# Fitting an antibody Fv to lipoprotein Spr

A tryptophan on one of the target's helices is the landmark of this site on lipoprotein Spr from Vibrionaceae. The binder is an antibody Fv, numbered sequentially along each chain. All structures and outcomes here are computed, and none has been checked by experiment.

Target: MYQFYNEWEGTPYRLGGTKKSGIDCSAFVQKAFVEAYKMSLPRTTRQQSKQGVEMSWSDAQQGDLVFFKTKRSTYHVGIYLGNKQFMHASTSKGVIISRIDNPYWASKFWQVRRVTM

Starting Fv: VH: QVQLVQSGGEVKKPGASVKVSCKASGYSFSDDTISWVRQAPGQGLEWMGWIIVPFGAINYEQKFQGRVTMTTDTSTGTAYMELRSLTSDDTAVYYCARSPFMRGGRRLGGAMDVWGQGTTVTVSS VL: DIQLTQSPDSLAVSLGERATINCKSSQSLAEYEDEGDPLAWYQQKPGQPPKLLIYWASTRASGVPDRFSGSGSGTDFTLTISSLQAEDVAVYYCQQYDGLPTTFGGGTKVDIK

Predicted structure:
């Protein structure tokens, strides 16, 4: 996961994007899972939010998907890295590591999903 | 039954601090957001800030930044709000309120379904 | 910050008649697929804490009588009391929880005519 992050870090956000010129949150997760786990995930955040098994926050582990309900018309997704950190394509900052206990992200938190079995 | 029980009313002089407690009973608040809301006499509701207990994430309203501290003690099920450098403008009823954060794996947002009874703080010289 | 403007500031309604309270947001609230708009309504009687009536714009909280209903989306929201009872005399507040800080409307006092 960190090797994948280093490759994509700073890539700008673009709704519907799938490239280093611009990528959205669900496409970033999609590419990370193909590269790290050879797994295909659905294209959209809504579809991804229904995958795997819902986990309690206390059981969250590295590789779990973290979901947020933001002001945008679509939901937001990232990949949990442990230690309250997640990597994602942020609308304002591009591909970045953020903290889930940051007041903004904590206030938008929705659920944790485990798709790796 | 689910309740939030607050500490008793206080009279303070300008420049002092006040610390209000809010004890949860009938449930565990480890999955809650605890907000603090105040109401000056004859006025509307004013959100002061919150703590999202499972994350320990805190957000203070800008007006109170630097003067307020919100904490929790999950072992006793008690939330605390301390307001420092009091002035007469801080005379109000102070409420704690919860928003169930993780009930059934779904966010309930910032709507506050259980409120404490309120704590009257009077600041006078 | 998202400002909420309630109207009217006060109203008097005959027992058994409909009361309608409006809340207008300074910007459109986000729509969530499974919940609704992040807007709540509270009732507050003198000497009491606020009581949650409605959340997600139209979802009635547990134990709230059927005569209370919420509607609206985007910027325009309404609380309706279909048949006013004596115990409904109170001040009513709307709250948005779409953005931080969360904010309240200024309140609407409902009295019996």
């Amino acid at each position: 996961m960190y090797q994948f992050y280093n490759e994509w870090e700073g890539t700008p956000y673009r709704l519907g994007g799938t490239k280093k010129s611009g990528i959205d949150c669900s496409a970033f997760v999609q590419k990370a899972f193909v590269e790290a786990y050879k797994m295909s995930l659905p294209r959209t955040t809504r579809q991804q939010s229904k995958q795997g098994v819902e986990m309690s926050w206390s059981d969250a582990q590295q590789g779990d998907l973290v979901f947020f309900k933001t002001k945008r018309s679509t939901y937001h997704v990232g990949i949990y890295l442990g230690n309250k950190q997640f990597m994602h394509a942020s609308t304002s900052k591009g591909v970045i590591i953020s903290r889930i206990d940051n007041p903004y992200w904590a206030s938008k938190f929705w659920q944790v999903r485990r798709v790796t079995m | 039954q689910v309740q939030l029980v607050q500490s008793g009313g206080e009279v303070k002089k300008p420049g002092a601090s006040v610390k209000v407690s809010c004890k949860a009973s009938g449930y565990s608040f480890s999955d809650d957001t605890i907000s603090w809301v105040r109401q000056a006499p004859g006025q509307g509701l004013e959100w002061m800030g919150w703590i999202i207990v499972p994350f320990g994430a805190i957000n203070y309203e800008q007006k109170f930044q630097g003067r307020v501290t919100m904490t929790t003690d999950t072992s006793t099920g008690t939330a605390y709000m301390e307001l420092r450098s009091l002035t007469s403008d801080d005379t109000a009823v102070y409420y704690c309120a919860r928003s169930p954060f993780m009930r059934g794996g779904r966010r309930l947002g910032g709507a506050m379904d259980v409120w404490g009874q309120g704590t009257t703080v009077t600041v006078s010289s | 910050d998202i400002q909420l403007t309630q109207s009217p500031d006060s109203l008097a309604v005959s027992l058994g008649e409909r009361a309608t309270i409006n809340c207008k947001s300074s910007q459109s609230l986000a729509e969530y697929e499974d919940e609704g708009d992040p807007l709540a309504w509270y009732q507050q009687k003198p000497g009491q804490p606020p009581k949650l009536l409605i959340y997600w714009a139209s979802t009635r909280a547990s134990g709230v009588p059927d005569r209370f209903s919420g509607s609206g989306s985007g910027t325009d929201f309404t609380l309706t009391i279909s048949s006013l009872q004596a115990e409904d005399v109170a001040v009513y507040y709307c709250q948005q929880y779409d953005g931080l800080p969360t904010t309240f409307g200024g309140g609407t006092k409902v009295d019996i005519k």

Each set of replacements is made on the working design, meaning the best one so far.

## Design 1

Heavy F55M/light D98W changes both chains. Heavy F55, in CDR-H2, sits against target W57, I100, D101, A106 and F109, while light D98, in CDR-L3, has a backbone hydrogen bond to target K108.

This variant is predicted to be a far worse binder than the starting Fv and is dropped. It has no reliable pose, so lost aromatic packing and added light-chain bulk are both only possible causes.

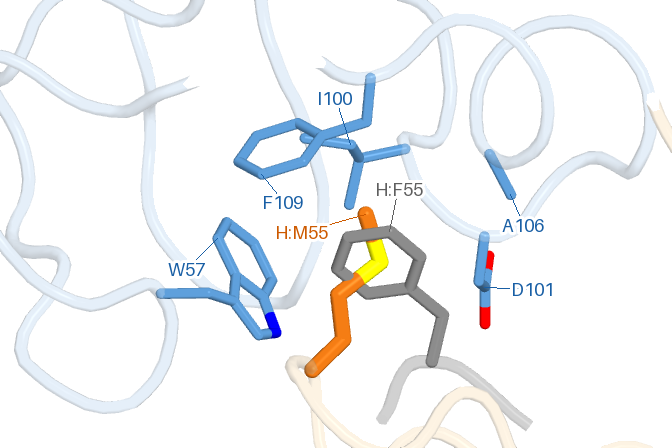
Heavy F55M, with the old side chain gray, the new one orange, and target W57, I100 and F109 among the blue residues. Dashes in these pictures mark polar contacts in a single prediction; a bond that most other predictions lack is treated as absent in the text.

## Design 2

Next comes heavy I52Q/R107Y with light A30D. Heavy I52 (CDR-H2) contacts target A106 and S107, heavy R107 (CDR-H3) lies against target W110, and light A30 (CDR-L1) meets target K71.

Predicted binding drops steeply, and the starting Fv stays. The variant cannot be placed with confidence, and any of the three replacements could be responsible.

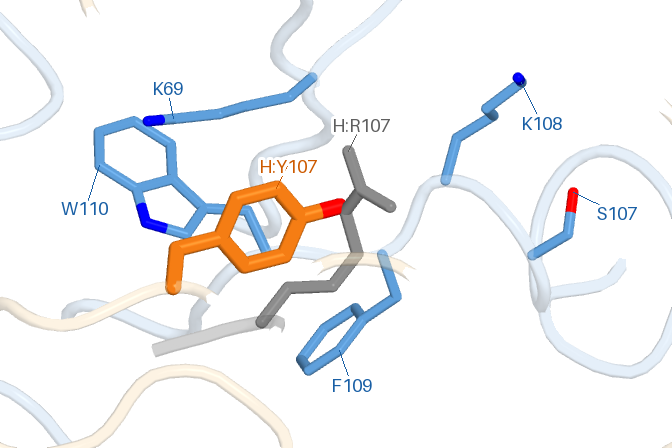
Heavy R107Y near target K108, F109 and W110.

## Design 3

Heavy R107I with light E35K/D98Y alters the residues that contact target W110, K69 and K108, respectively. The link from light E35 is a salt bridge.

With these replacements, modelled binding is greatly weakened, so they are discarded. No dependable pose emerges. Putting a lysine opposite target K69 plausibly turns attraction into repulsion, though that change is not tested alone.

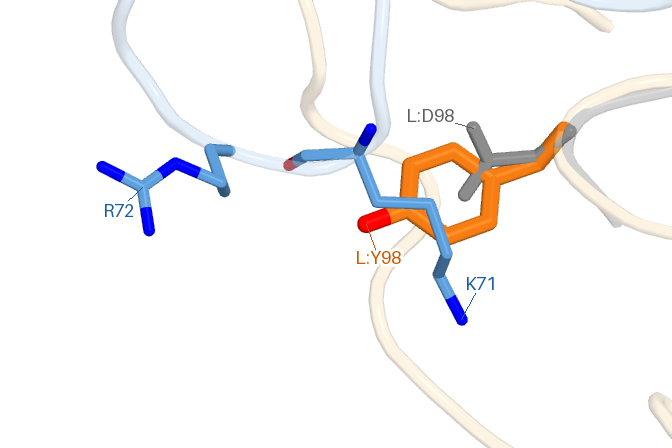
Light D98Y, laid onto the earlier pose, with target K71 and R72.

## Design 4

In heavy W50S/N59Y/G105W, the first two replacements fall in CDR-H2, where heavy W50 rests on target S107 and heavy N59 grazes target P103. Heavy G105, in CDR-H3, has no lasting contact.

Should these be adopted, the target is expected to be held about equally tightly, and the starting Fv remains. Heavy Y59 presses against target P103, but heavy S50 and W105 find no regular partner. The pose shifts, and heavy A57 and light Y32 lose contacts, so gains and losses may cancel.

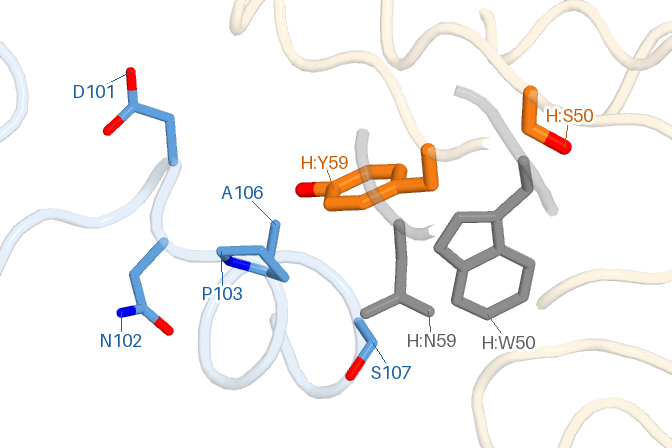
Heavy W50S/N59Y beside target P103, A106 and S107.

## Design 5

Light A30D/E31W changes neighbours in CDR-L1. Light A30 touches target K71, while light E31 has no consistent partner.

Judged against the starting Fv, the pair confers improved predicted binding and enters the working design. Light D30 only brushes target R72, light W31 brushes target R72 and S73, and light Y32 loses its packing against target T70. An acid may suit this basic stretch, but such faint contacts do not explain the gain.

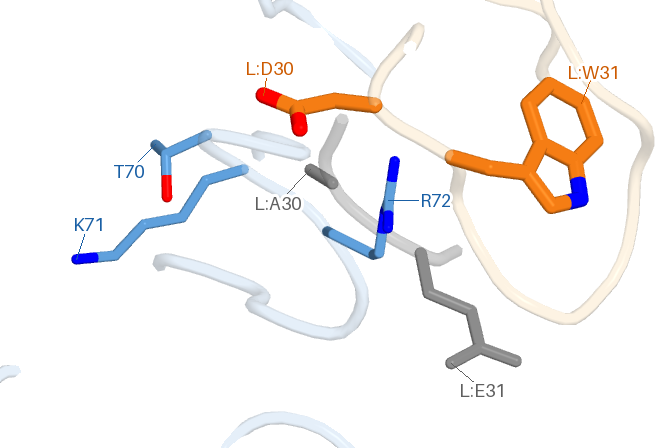
Light A30D/E31W with target T70, K71 and R72.

## Design 6

Heavy F55W/light E33D enlarges the ring facing target W57, I100 and F109, and shortens the CDR-L1 acid that pairs with target R46.

The variant is a worse binder in the prediction and is set aside. Heavy W55 reaches target Y80 but leaves target D101 and A106, and light D33 scarcely reaches target R46. As the pose moves, heavy F101 comes off target F109. Either the lost salt bridge or an awkward fit of the larger ring could account for this.

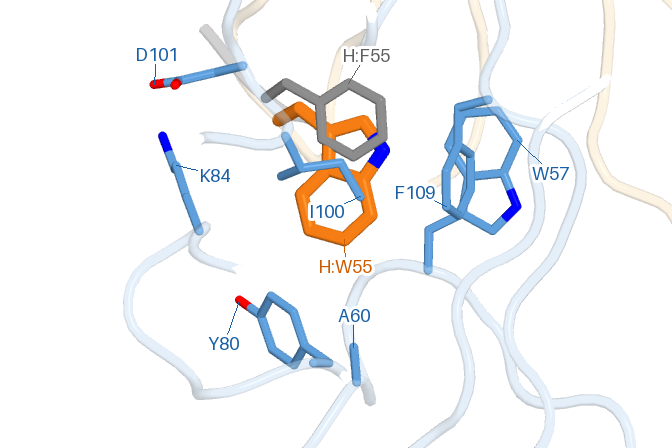
Heavy F55W among target W57, Y80, I100 and F109.

## Design 7

Heavy L108D with light L29E/Y32E adds three acids. Heavy L108 (CDR-H3) has no stable contact. In CDR-L1, light L29 has a backbone hydrogen bond to target R72, and light Y32 lies along target K69 and K71, bonding to the former's backbone.

Computed binding stays about level, so the working design is unchanged. In a shifted pose, light E32 forms a salt bridge with target R46 and a hydrogen bond with target S73. The other new acids stay unengaged, and light E35 loses target K69, which suggests an even trade.

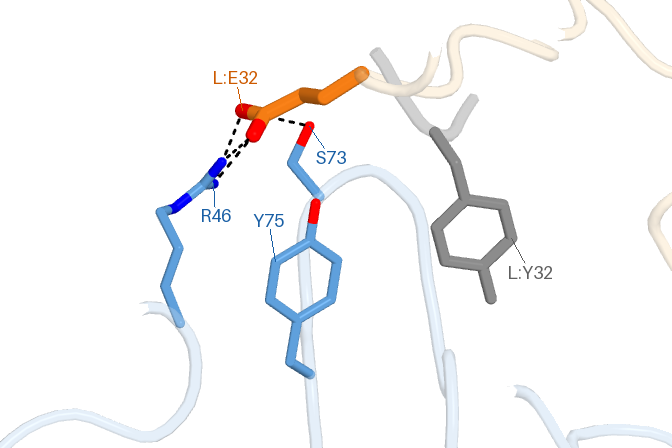
Light Y32E with target R46, S73 and Y75, the old binder laid onto the new pose.

## Design 8

Heavy S30E/F55W combines an acid in CDR-H1, where heavy S30 has no regular partner, with the larger ring facing target W57 and F109.

When the pair is introduced, predicted binding is severely weakened, and it is not kept. Without a trustworthy pose, the contacts cannot say whether the ring or the charge is to blame.

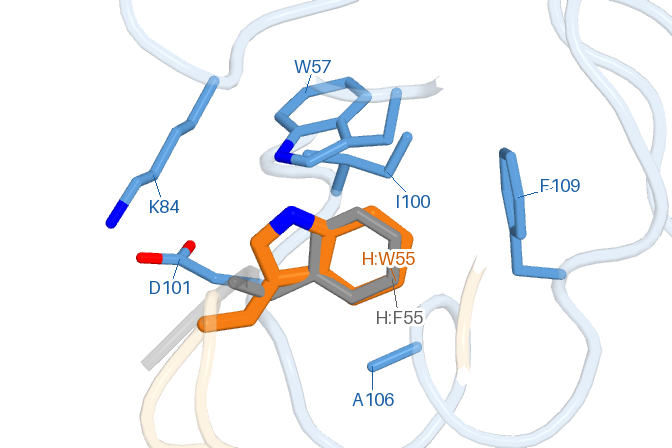
Heavy F55W with target W57, I100, A106 and F109.

## Design 9

Heavy F55V/R106V puts a small branched side chain at the target's W57, I100 and F109 patch. It also removes a CDR-H3 arginine that makes no sustained contact.

With both valines, the target would be held far more weakly according to the prediction, so the working design stands. No convincing pose is found. Valine may be too short to cover the surface that phenylalanine spans.

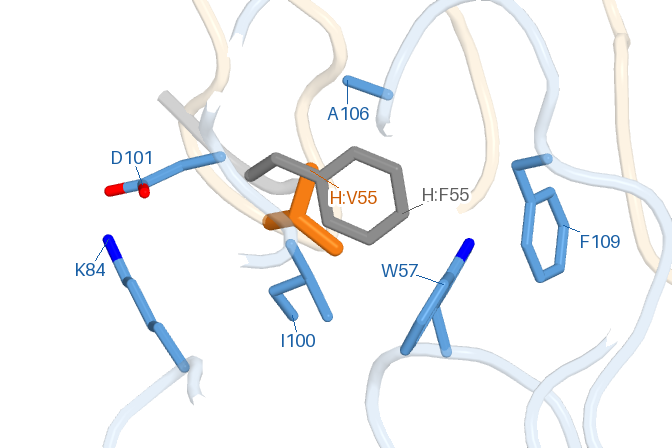
Heavy F55V facing target W57, I100 and F109.

## Design 10

Here the replacements are heavy N59D/G105S with light Y32E. Heavy N59 skims target P103, heavy G105 is unengaged, and light Y32 contacts target K69 and K71.

Against the working design, this set confers better modelled binding and is carried forward. Heavy D59 settles against target P103, heavy S105 remains free, and light E32 takes over the salt bridge to target K69 from light E35. Light Y32E was also part of the neutral Design 7, so the gain may depend on its context or come from the heavy chain.

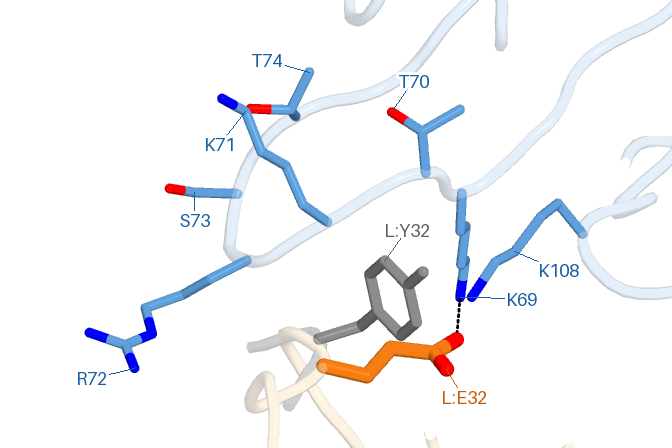
Light Y32E beside target K69, K71 and S73.

## Design 11

Heavy S105G with light E32F/E33D restores the glycine at a position without contacts and changes two salt-bridging residues. Light E32 pairs with target K69, and light E33 with target R46.

The variant is predicted to be a better binder and becomes the working design. Both bridges go, but light F32 nestles against target K69, S73 and Y75, while light D33 just reaches target K69. Heavy W50, F101 and R107 gain contacts with target S107, A106 and F109, respectively. Exposed salt bridges are often worth little, so broader packing may outweigh them.

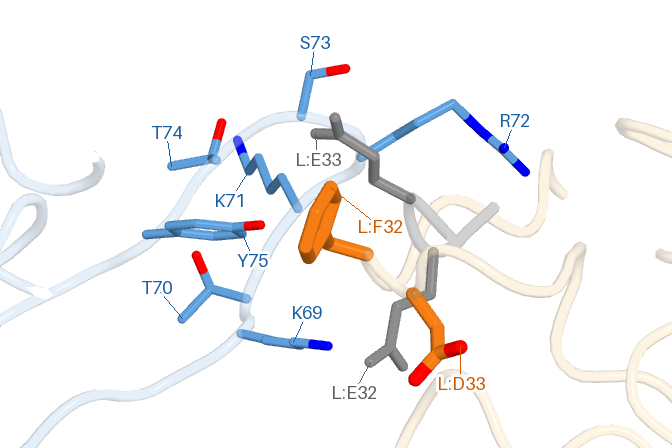
Light E32F/E33D with target K69, S73 and Y75.

## Design 12

Heavy A57L/D59S with light D37W affects CDR-H2 and CDR-L1. Heavy A57 and D59 rest against target D101 and P103, and light D37 forms a salt bridge with target R72.

Expected binding falls sharply, and the set is rejected. There is no reliable pose to inspect, but leucine may crowd target D101, and tryptophan cannot replace the charge pairing.

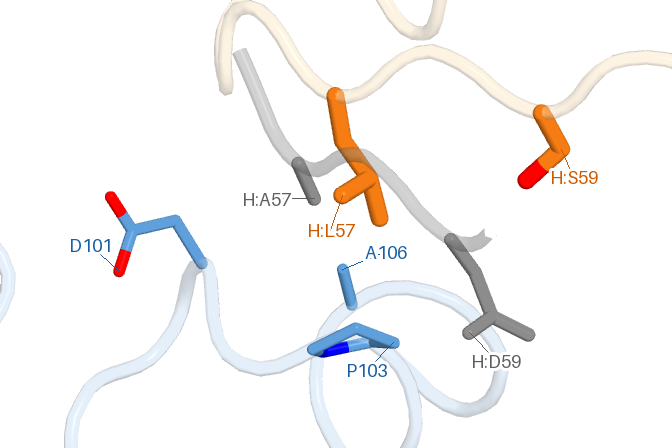
Heavy A57L/D59S near target D101, P103 and A106.

## Design 13

Light D30A/W31F/F32Y rewrites a run of CDR-L1. Light D30 grazes target T70 to R72, and light W31 bonds to the backbone of target K69 and leans on target K108. Light F32 contacts target K69, S73 and Y75.

Once these are introduced, computed binding is weakened, so none is retained. Light A30 regains target K71 and light D33 pairs with target R46, but light F31 merely brushes target R72 and light Y32 keeps only target S73. CDR-H3 also loses packing. Phenylalanine lacks the reach and ring NH of tryptophan, which may contribute.

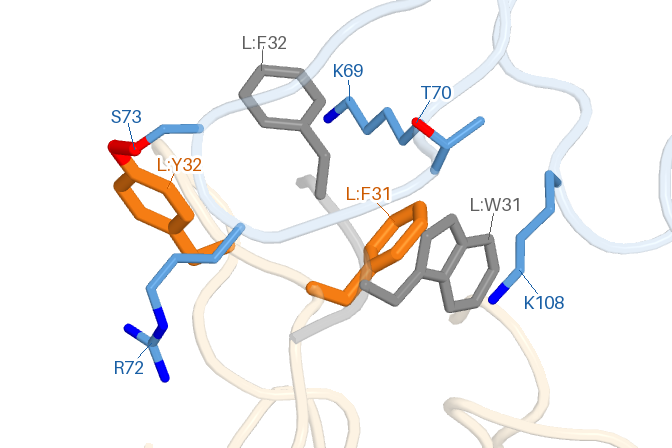
Light W31F/F32Y with target K69, S73 and K108, the old binder laid onto the new pose.

## Design 14

Heavy F55R with light D37S/L100I places a charge where the ring meets target W57, I100 and F109. Light D37 pairs with target R72, and light L100 (CDR-L3) touches target P103.

Were these adopted, the predicted hold on the target would be far weaker, so they are left out. The pose is uncertain. Burying arginine in a largely nonpolar patch is probably costly, as may be removing the acid opposite target R72.

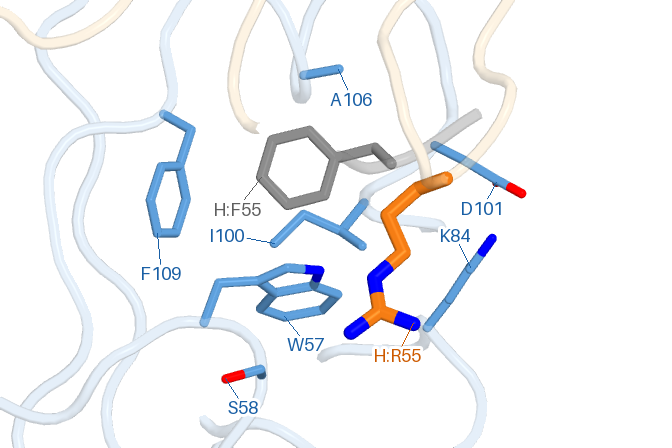
Heavy F55R, laid onto the earlier pose, with target W57, I100 and F109.

## Design 15

Heavy F55W/F101G/M102G enlarges the CDR-H2 ring and strips two CDR-H3 side chains. All three old residues share one surface, with heavy F101 on target A106 and F109 and heavy M102 on target W57 and F109.

Compared with the working design, the trio confers improved predicted binding and is kept. The pose shifts, and heavy W55 contacts target W57, A60, I100 and F109. Heavy G102 makes a backbone hydrogen bond to target W57, and heavy D31 closes in on target S56 and W57, though heavy D59 leaves target P103.

Heavy F55W also appeared in the unsuccessful Designs 6 and 8. The glycines may give the Fv room to seat the larger ring, although those designs carried other replacements too.

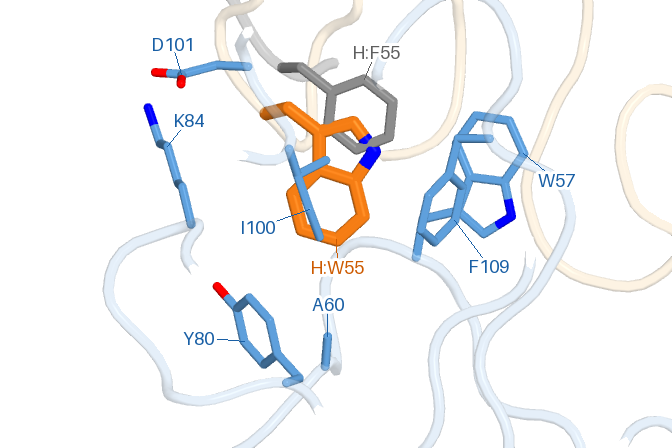
Heavy F55W among target W57, A60, I100 and F109.

## Design 16

Heavy W55R/G101M/G102M revisits the same positions. Heavy W55 covers the nonpolar patch, while heavy G101 grazes target W57 and heavy G102 bonds to it.

This variant is modelled as a far worse binder and goes no further. No credible pose results. As in Design 14, arginine may be a poor match for the patch, and the methionines could add crowding.

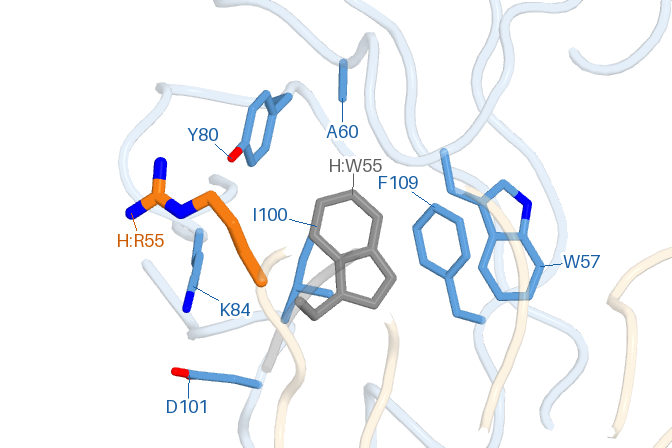
Heavy W55R, laid onto the earlier pose, with target W57, A60 and F109.

## Design 17

Heavy R106F with light W31R/D33N changes three engaged residues. Heavy R106 now lies against target W57 and bonds to the backbone of target A106 and F109. Light W31 contacts target K71 and K108, and light D33 forms a salt bridge with target K69.

Predicted binding drops, and the working design stays. In the altered pose, heavy F106 has no steady partner, light R31 only skims target K69 and Y75, and light N33 moves to target Y75 and W110. Phenylalanine cannot supply arginine's hydrogen bonds, and a positive charge probably sits poorly among the target's lysines.

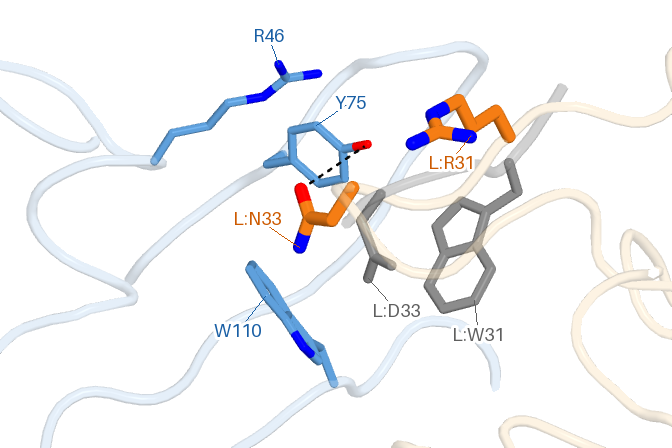
Light W31R/D33N with target R46, Y75 and W110, the old binder laid onto the new pose.

## What the predictions favor

Design 15 is the best overall, with a confidently modelled interface and far better predicted binding than the start. It carries heavy F55W/N59D/F101G/M102G and light A30D/E31W/Y32F/E33D.

Final Fv: VH: QVQLVQSGGEVKKPGASVKVSCKASGYSFSDDTISWVRQAPGQGLEWMGWIIVPWGAIDYEQKFQGRVTMTTDTSTGTAYMELRSLTSDDTAVYYCARSPGGRGGRRLGGAMDVWGQGTTVTVSS VL: DIQLTQSPDSLAVSLGERATINCKSSQSLDWFDDEGDPLAWYQQKPGQPPKLLIYWASTRASGVPDRFSGSGSGTDFTLTISSLQAEDVAVYYCQQYDGLPTTFGGGTKVDIK

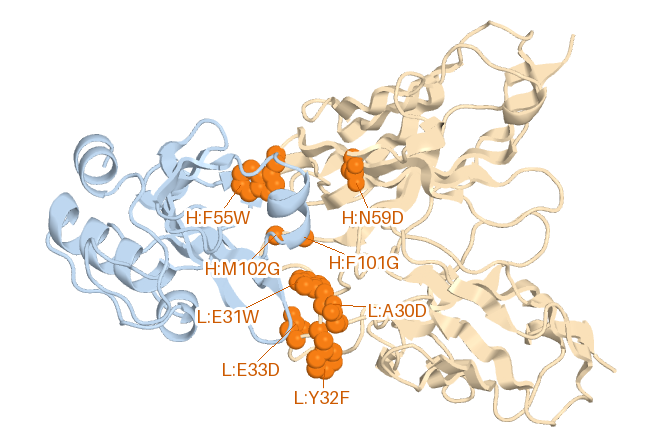
The final complex, with the target pale blue, the binder pale orange and side chains that differ from the start as orange spheres.

The predictions favor an aromatic ring at heavy 55, set against target W57, I100 and F109, with a backbone hydrogen bond to target K84. Tryptophan comes out ahead only alongside glycines at heavy 101 and 102. In that arrangement heavy D31, P54, G102 and R106 surround target W57, and the arginine also bonds to the target backbone.

On the light chain, they favor aromatics flanked by acids along the basic stretch from target K69 to Y75. That means tryptophan at light 31, phenylalanine at light 32 and aspartates at light 30 and 33, the latter pairing with target K69.

They disfavor sets that put a nonaromatic residue at heavy 55, add positive charge to CDR-L1, or replace light D37, heavy R106 or heavy R107. Because every design changes several residues, these preferences are firmer for the combinations than for any single replacement.